# A helical minibinder against T cell receptor alpha variable 39

The starting design is a 94-residue minibinder whose two helices lie across its target, T cell receptor alpha variable 39 from Boreoeutheria. All structures here are computed, and every statement about binding is a prediction drawn from a modeled interface, not a measurement.

Target sequence: MKKLLAMILWLQLDRLSGELKVEQNPLFLSMQEGKNYTIYCNYSTTSDRLYWYRQDPGKSLESLFVLLSNGAVKQEGRLMASLDTKARLSTLHITAAVHDLSATYFCAVD

Starting design: HHMEELLREMEEIIAALNRIEAALTAKLDRDVDRYLRQLDDLERNAGGNRRALRHIRKVRRRLRRQRGRGHRRIARTLGTMRFDVMVVFALEAQ

Folding the sequences together gives this model.
Amino acid sequence: MKKLLAMILWLQLDRLSGELKVEQNPLFLSMQEGKNYTIYCNYSTTSDRLYWYRQDPGKSLESLFVLLSNGAVKQEGRLMASLDTKARLSTLHITAAVHDLSATYFCAVD
Amino acid sequence: HHMEELLREMEEIIAALNRIEAALTAKLDRDVDRYLRQLDDLERNAGGNRRALRHIRKVRRRLRRQRGRGHRRIARTLGTMRFDVMVVFALEAQ
Repeated sequence: MKKLLAMILWLQLDRLSGELKVEQNPLFLSMQEGKNYTIYCNYSTTSDRLYWYRQDPGKSLESLFVLLSNGAVKQEGRLMASLDTKARLSTLHITAAVHDLSATYFCAVD
Repeated sequence: HHMEELLREMEEIIAALNRIEAALTAKLDRDVDRYLRQLDDLERNAGGNRRALRHIRKVRRRLRRQRGRGHRRIARTLGTMRFDVMVVFALEAQ
């Protein structure tokens, strides 16, 4: 009886822990040169317009990408963003990072 | 008699669950507060960009709702767990 109780309590705590995760947005990335990074943006509302923003420390928040349709891909140098409106997910890839890409990244939909 | 020992064991488990509830609540609050502070910094540096400010407000509201839902889920789950513990020990006490 007590071993079964302990198992049930453990399963309930494990399930609860998964339900309590907070999305990492905004996210500051401190980049190592030459490494690749991937940032995910999950959103809950139906939207065709997803915005990526970037802020260098102590500087203005600037628009980075606007993704306008399912399957959209945009690239600026080492940064590439994609949008999957069916999964409600956008991905920002940083390839072969340099230190000047270390910044806060923020995503939102309209 | 074994009744007193069962009560002591039950009380120890309940106390552990109370500590777990407090720890989960504190962690949720720290995580949300960290992101809210980051959003405050973004807002200060938005440079009057009205769209960015709208987006920041929307994400802030979502974080506050996640915190509220998280508190309710913690309370409900730990409440159910404490009840189940009490039922199991009552059955063992006969």

The binder covers two neighboring surfaces. One is the target's N-terminal helix, where Leu5, Leu9, Leu13, Leu16 and Leu20 form a nonpolar stripe. The other is a sheet face carrying the target's Tyr51, Tyr53 and Phe106, bordered by a loop that runs from Lys21 to Pro26.

Each mutant carries one edit and is compared with the reference, the best design so far, which is initially the starting design.

## The sheet face and the rim

His55Val alters a residue in the binder's second helix. The histidine nestles among the target's Tyr51, Tyr53, Phe106 and Ala108 and hydrogen bonds to Tyr53 and Asp110. The mutant underperforms in silico. Valine only grazes Tyr53, Phe106 and Ala108, and new contacts from the binder's Lys58 and Arg62 do not make up the difference. The site probably suits a flat ring that can both lie against aromatic neighbors and form hydrogen bonds.

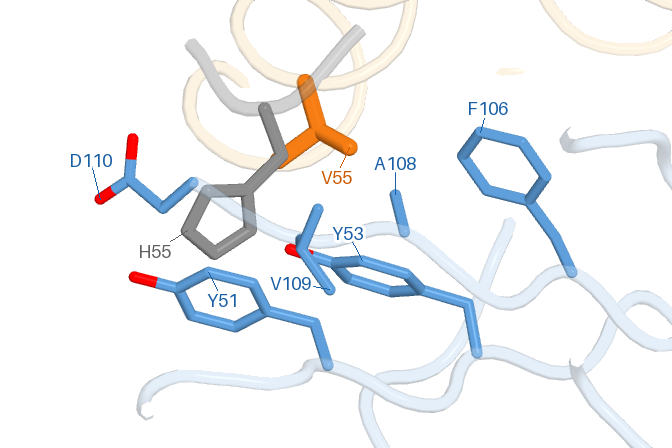
His55Val beside the target's Tyr51, Tyr53, Phe106 and Asp110, with the old side chain in gray, the new one in orange and target residues in blue. The close-ups each come from a single predicted structure, whose polar contacts are dashed; the text goes by what most predictions agree on, which may be fewer bonds.

Near the end of the same helix, Glu92Ala trims a side chain that rests against the target's Met1. Predicted performance is essentially unchanged. Alanine hardly reaches the methionine, which suggests that this contact at the tip of the target contributes little.

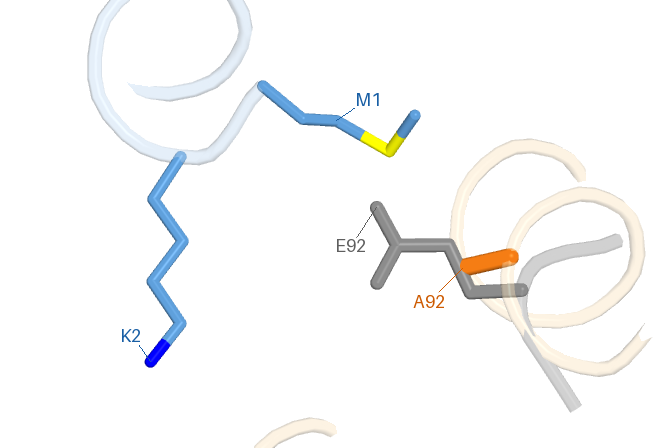
Glu92Ala with the target's Met1 and Lys2.

Ala46Gly removes a methyl group in the binder's connecting loop, where alanine just brushes the target's Leu61. This mutant is level with the reference. Glycine makes equally marginal contact, so there was probably little to lose, and the added flexibility has no evident cost.

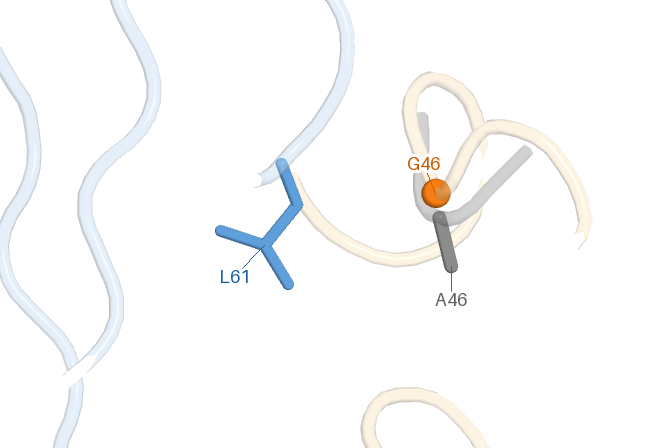
Ala46Gly with the target's Leu61.

In the binder's first helix, Glu9Asp shortens an acid that forms a salt bridge with the target's Lys2. The two designs come out about even. Aspartate keeps the bridge, plausibly because the long, flexible lysine can accommodate a shorter partner.

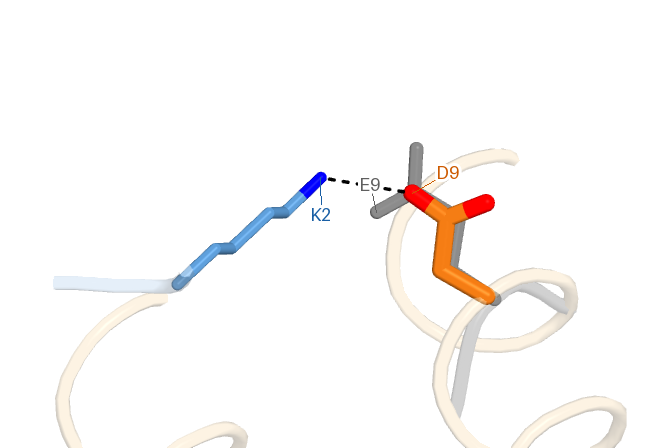
Glu9Asp with the target's Lys2.

Val59Ser puts a small polar residue in the second helix, where valine leans on the target's Phe106. The computed result scarcely moves. Serine still touches the ring and finds no new partner, so valine's nonpolar bulk appears dispensable here.

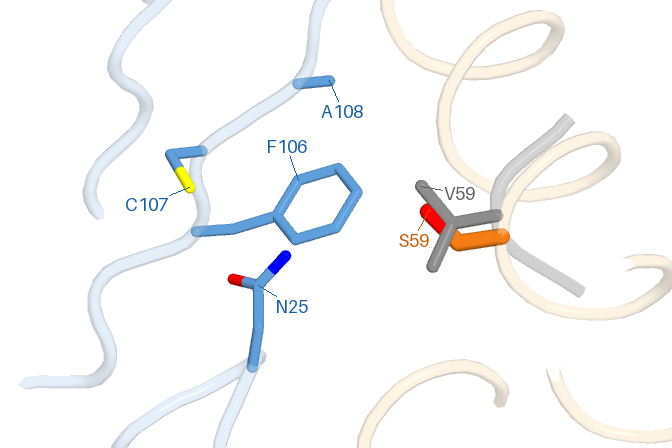
Val59Ser with the target's Asn25, Phe106 and Ala108.

Ile20Met exchanges one nonpolar side chain for another in the first helix, opposite the target's Leu13, which the isoleucine contacts. The mutant matches the reference in silico. Methionine preserves the contact, and a branched shape seems unnecessary for covering this leucine.

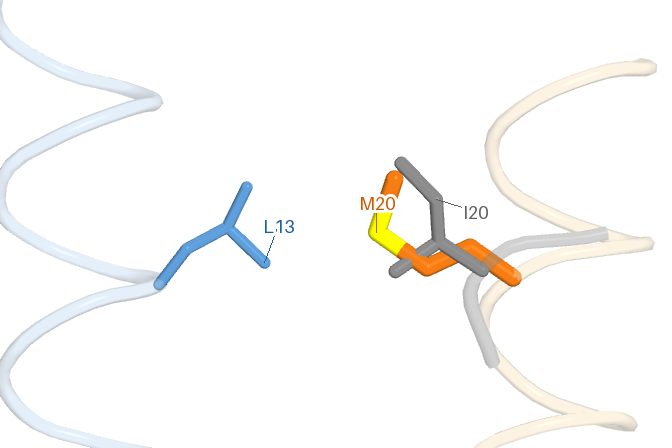
Ile20Met with the target's Leu13.

## Around the target's Phe106 and the bordering loop

Leu42Gln changes a first-helix residue lodged among the target's Pro26, Gln55, Leu61 and Phe106. It underperforms in silico by a wide margin. Glutamine sits only loosely against Pro26, Gln55, Thr104 and Phe106, and farther away the binder's Arg51 loses its hold on the target's Tyr51. An amide is costly to bury without hydrogen-bond partners, and the distant loss suggests that the leucine helps seat the whole binder.

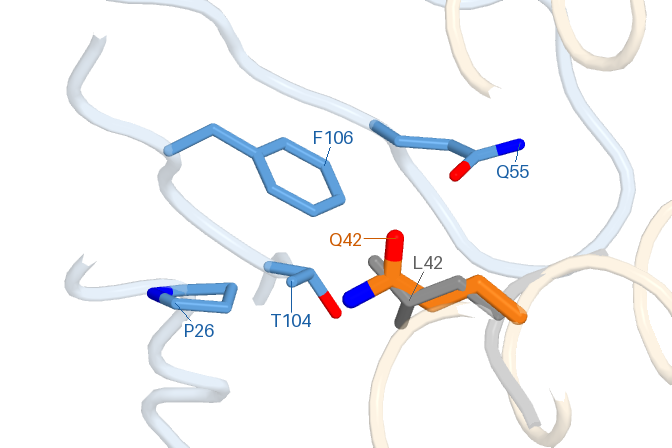
Leu42Gln with the target's Pro26, Gln55, Thr104 and Phe106, the old binder overlaid on the new pose.

Val59Gln returns to the valine beside the target's Phe106, this time with a longer side chain. The mutant outperforms in silico and becomes the reference. Glutamine stays against the ring while hydrogen bonding to the target's Glu23 and to the backbone of Asn25. Since serine brought no gain, polarity alone seems insufficient: the likely advantage is a polar group on an arm long enough to reach the loop.

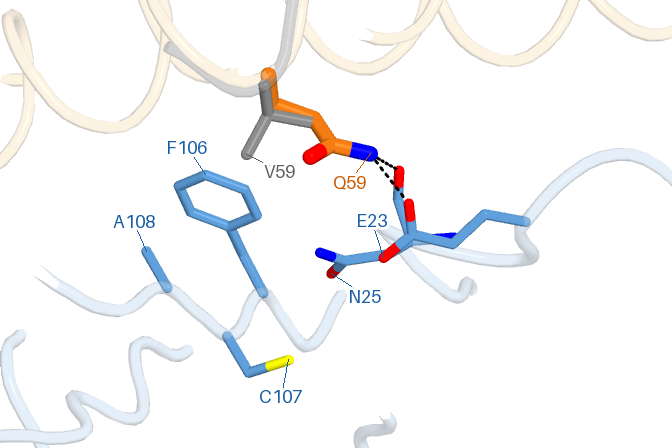
Val59Gln with the target's Glu23, Asn25 and Phe106.

With Gln59 in place, Lys58Arg swaps the adjacent lysine, which hydrogen bonds to the backbone of the target's Val109. No clear difference emerges. Arginine makes the same bond, so either long, basic side chain apparently serves as the donor.

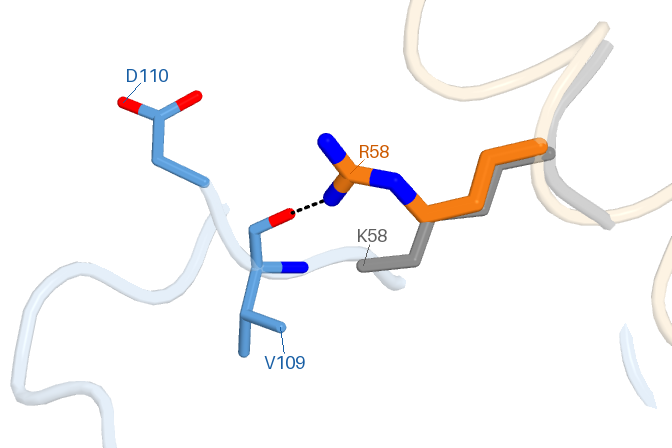
Lys58Arg with the target's Val109 and Asp110.

Ile56Leu moves the branch point of another second-helix residue in contact with the target's Phe106. Performance holds steady in silico. Leucine keeps that contact, although the binder's Leu39 slips off the ring. This side of the phenylalanine seems to tolerate small changes in aliphatic shape.

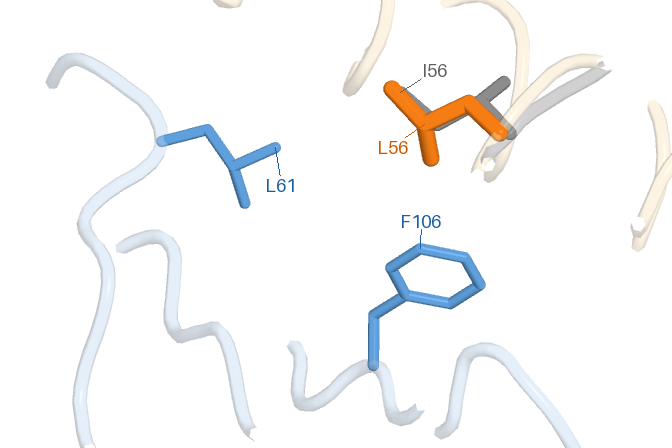
Ile56Leu with the target's Leu61 and Phe106.

Tyr35Asn replaces a large ring in the first helix, lying over the target's Val22 and Gln24, with a short amide. This mutant outperforms the reference in silico, and the edit is carried forward. Asparagine hydrogen bonds to the backbone of the target's Glu23 and Asn25. The gain comes even though the binder's Gln59 and Arg62 lose their links to the Glu23 side chain. The loop's exposed peptide groups are probably better served by an amide that pairs with them than by a ring lying across the loop.

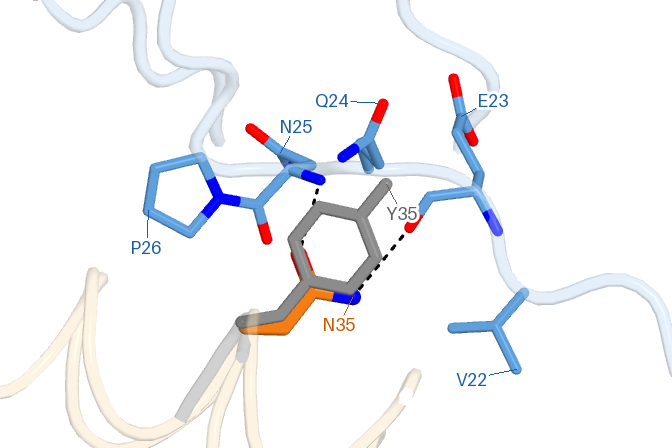
Tyr35Asn along the target's loop from Val22 to Pro26.

Asn35Gln lengthens that newly installed amide, which is bonded to the backbone of the target's Glu23 and Asn25. The result is a near tie, and asparagine stays. Glutamine lies against the target's Gln24 and bonds to the backbone of Pro26 instead, while the binder's Gln59 and Arg62 regain Glu23. Pairing with the loop backbone seems to matter more than which peptide group is engaged.

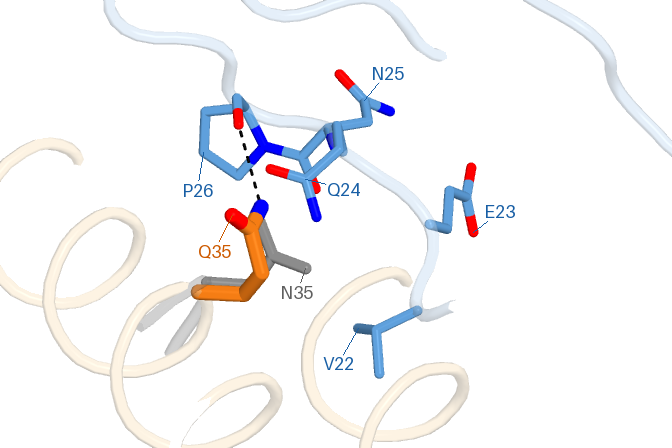
Asn35Gln along the target's loop from Val22 to Pro26.

A turn along the first helix, Leu39Trp enlarges a residue that touches the target's Pro26 and Phe106. The mutant performs on a par with the reference. Tryptophan keeps those contacts, lies against the target's Asn25 and hydrogen bonds to its backbone. However, the binder's Gln59 gives up that backbone and the Phe106 ring, bonding to the Asn25 side chain instead. The gains and losses may simply cancel.

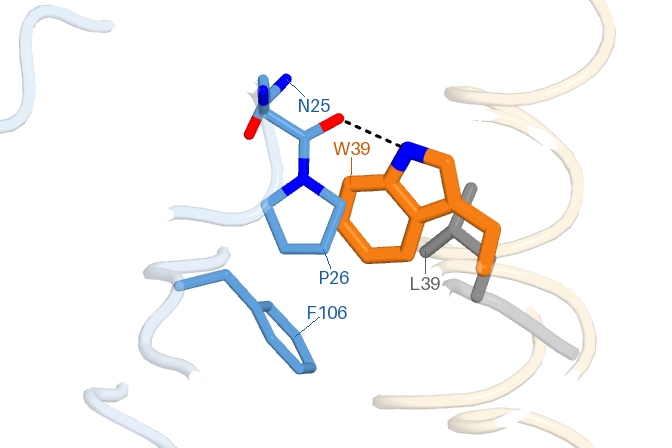
Leu39Trp with the target's Asn25, Pro26 and Phe106.

## Along the target's helix and across the sheet

Leu78Val shrinks a second-helix residue that only skims the target's Leu16. The prediction is much the same as for the reference. Valine remains at the fringe of that leucine, consistent with a position that has little direct role in the interface.

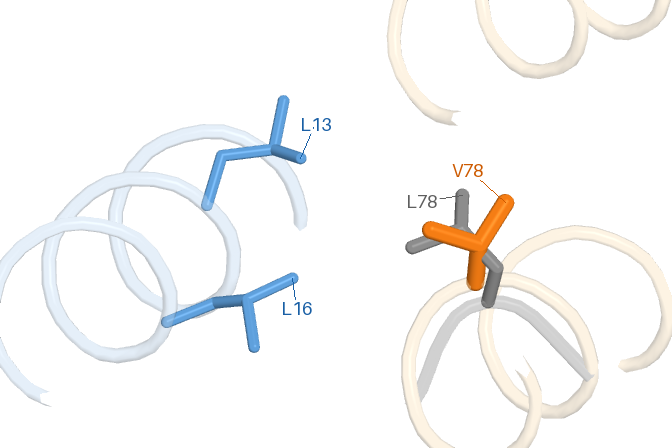
Leu78Val with the target's Leu13 and Leu16.

Ala52Gln introduces a longer, polar side chain early in the second helix, where alanine sits against the target's Tyr53. The mutant falls far behind, underperforming sharply in silico. Glutamine contacts the target's Leu61 instead. The binder's His55 loses both its contact with Phe106 and its hydrogen bond to Asp110, and Asn35 loses the Glu23 backbone. Alanine's small size probably lets the helix lie close enough to the sheet for the histidine to settle in.

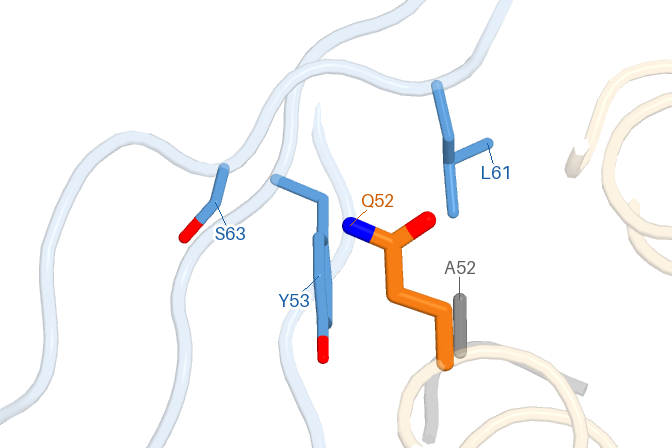
Ala52Gln with the target's Tyr53, Leu61 and Ser63.

Asp84Gln replaces a short acid in the second helix that makes only glancing contact with the target's Gln12. It outperforms in silico and joins Gln59 and Asn35 in the reference. The new glutamine hydrogen bonds to Gln12, and the binder's Glu92 gains contact with the target's Lys2. Extra reach is a likely explanation, and removing a charge from beside the target's leucine stripe may also help.

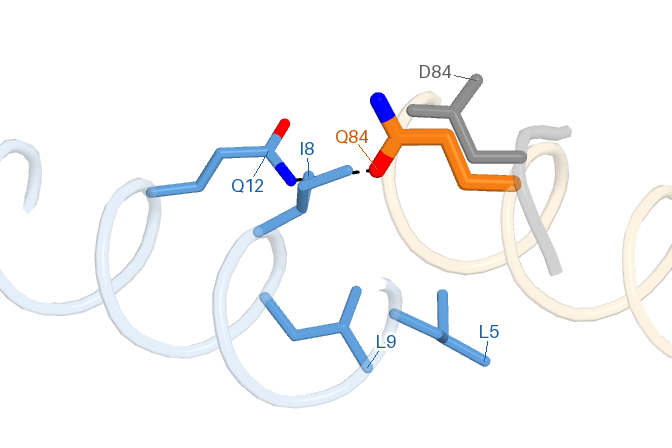
Asp84Gln with the target's Leu5, Ile8, Leu9 and Gln12.

Leu28Lys adds a charge to the first helix, at a leucine that lightly touches the target's Leu20 and Val22. In silico, the mutant underperforms. Lysine does bond to the Leu20 backbone and lie against Val22, but the binder's Asn35 and Gln66 lose hydrogen bonds to the backbone of the target's Glu23 and Lys21, respectively. The new contacts seem to come at the expense of the existing fit along the loop.

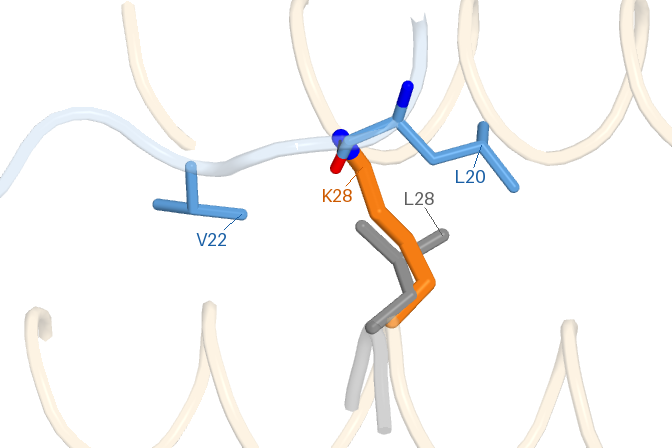
Leu28Lys with the target's Leu20 and Val22.

Leu42Tyr places a ring where the binder's leucine now contacts the target's Pro26, Gln55, Leu61, Thr104 and Phe106. This mutant underperforms the reference in silico. Tyrosine retains all those neighbors and adds a hydrogen bond to the Thr104 backbone, while the binder's Asn35 loses its bond to the Glu23 backbone. The contacts alone do not clearly explain the decline. Taken with the glutamine result, it suggests a pocket suited to a medium-sized, wholly nonpolar side chain.

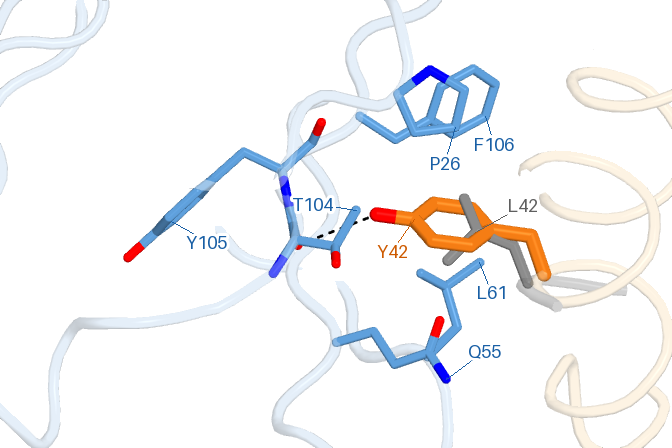
Leu42Tyr with the target's Pro26, Gln55, Leu61, Thr104 and Phe106.

Ile20Arg puts a charged residue where the binder's isoleucine meets the target's Leu13. The mutant underperforms in silico and is set aside. Arginine still lies against Leu13, so no lost contact accounts for the result. Because methionine is tolerated here, the likely cost is holding a charge near a nonpolar surface without a partner.

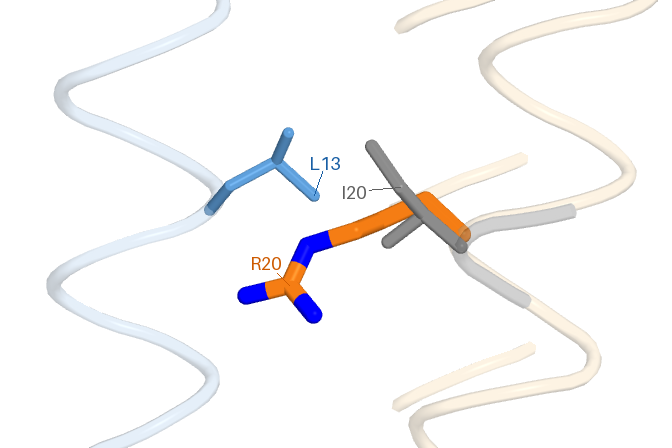
Ile20Arg with the target's Leu13.

## What this target wants from a binder

The best design carries Tyr35Asn, Val59Gln and Asp84Gln. It outperforms the starting design in silico by a large margin, and its interface is predicted with confidence.

Final design: HHMEELLREMEEIIAALNRIEAALTAKLDRDVDRNLRQLDDLERNAGGNRRALRHIRKQRRRLRRQRGRGHRRIARTLGTMRFQVMVVFALEAQ

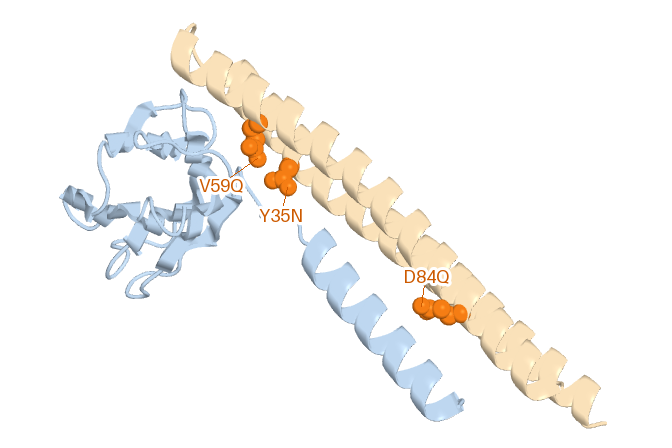
The final complex, with the target in pale blue, the binder in pale orange and the side chains that differ from the start as orange spheres.

On the sheet face, the predictions favor a close fit built on three binder positions: leucine at 42 in the pocket beside the target's Pro26 and Phe106, a small residue at 52 against Tyr53, and histidine at 55, where it combines ring contacts with hydrogen bonds. Binder positions 39 and 56 also cover Phe106 but accept the other hydrophobic residues tried.

Along the target's loop, they favor neutral amides that reach the backbone, with asparagine or glutamine at binder position 35 and glutamine at 59. Along the target's helix, they favor a nonpolar residue at binder position 20 and a glutamine at 84 to meet Gln12. The binder's Met81, Val85 and Val88 also cover this helix, though they remain untested. Binder positions 9, 46, 58, 78 and 92 tolerate the modest changes made there.

The changes to avoid in the binder are a polar or bulkier residue at 42, a long side chain at 52, loss of the ring at 55 and a positive charge at 20 or 28. A new hydrogen bond is not enough by itself: the predictions favor it when the rest of the binder stays well seated.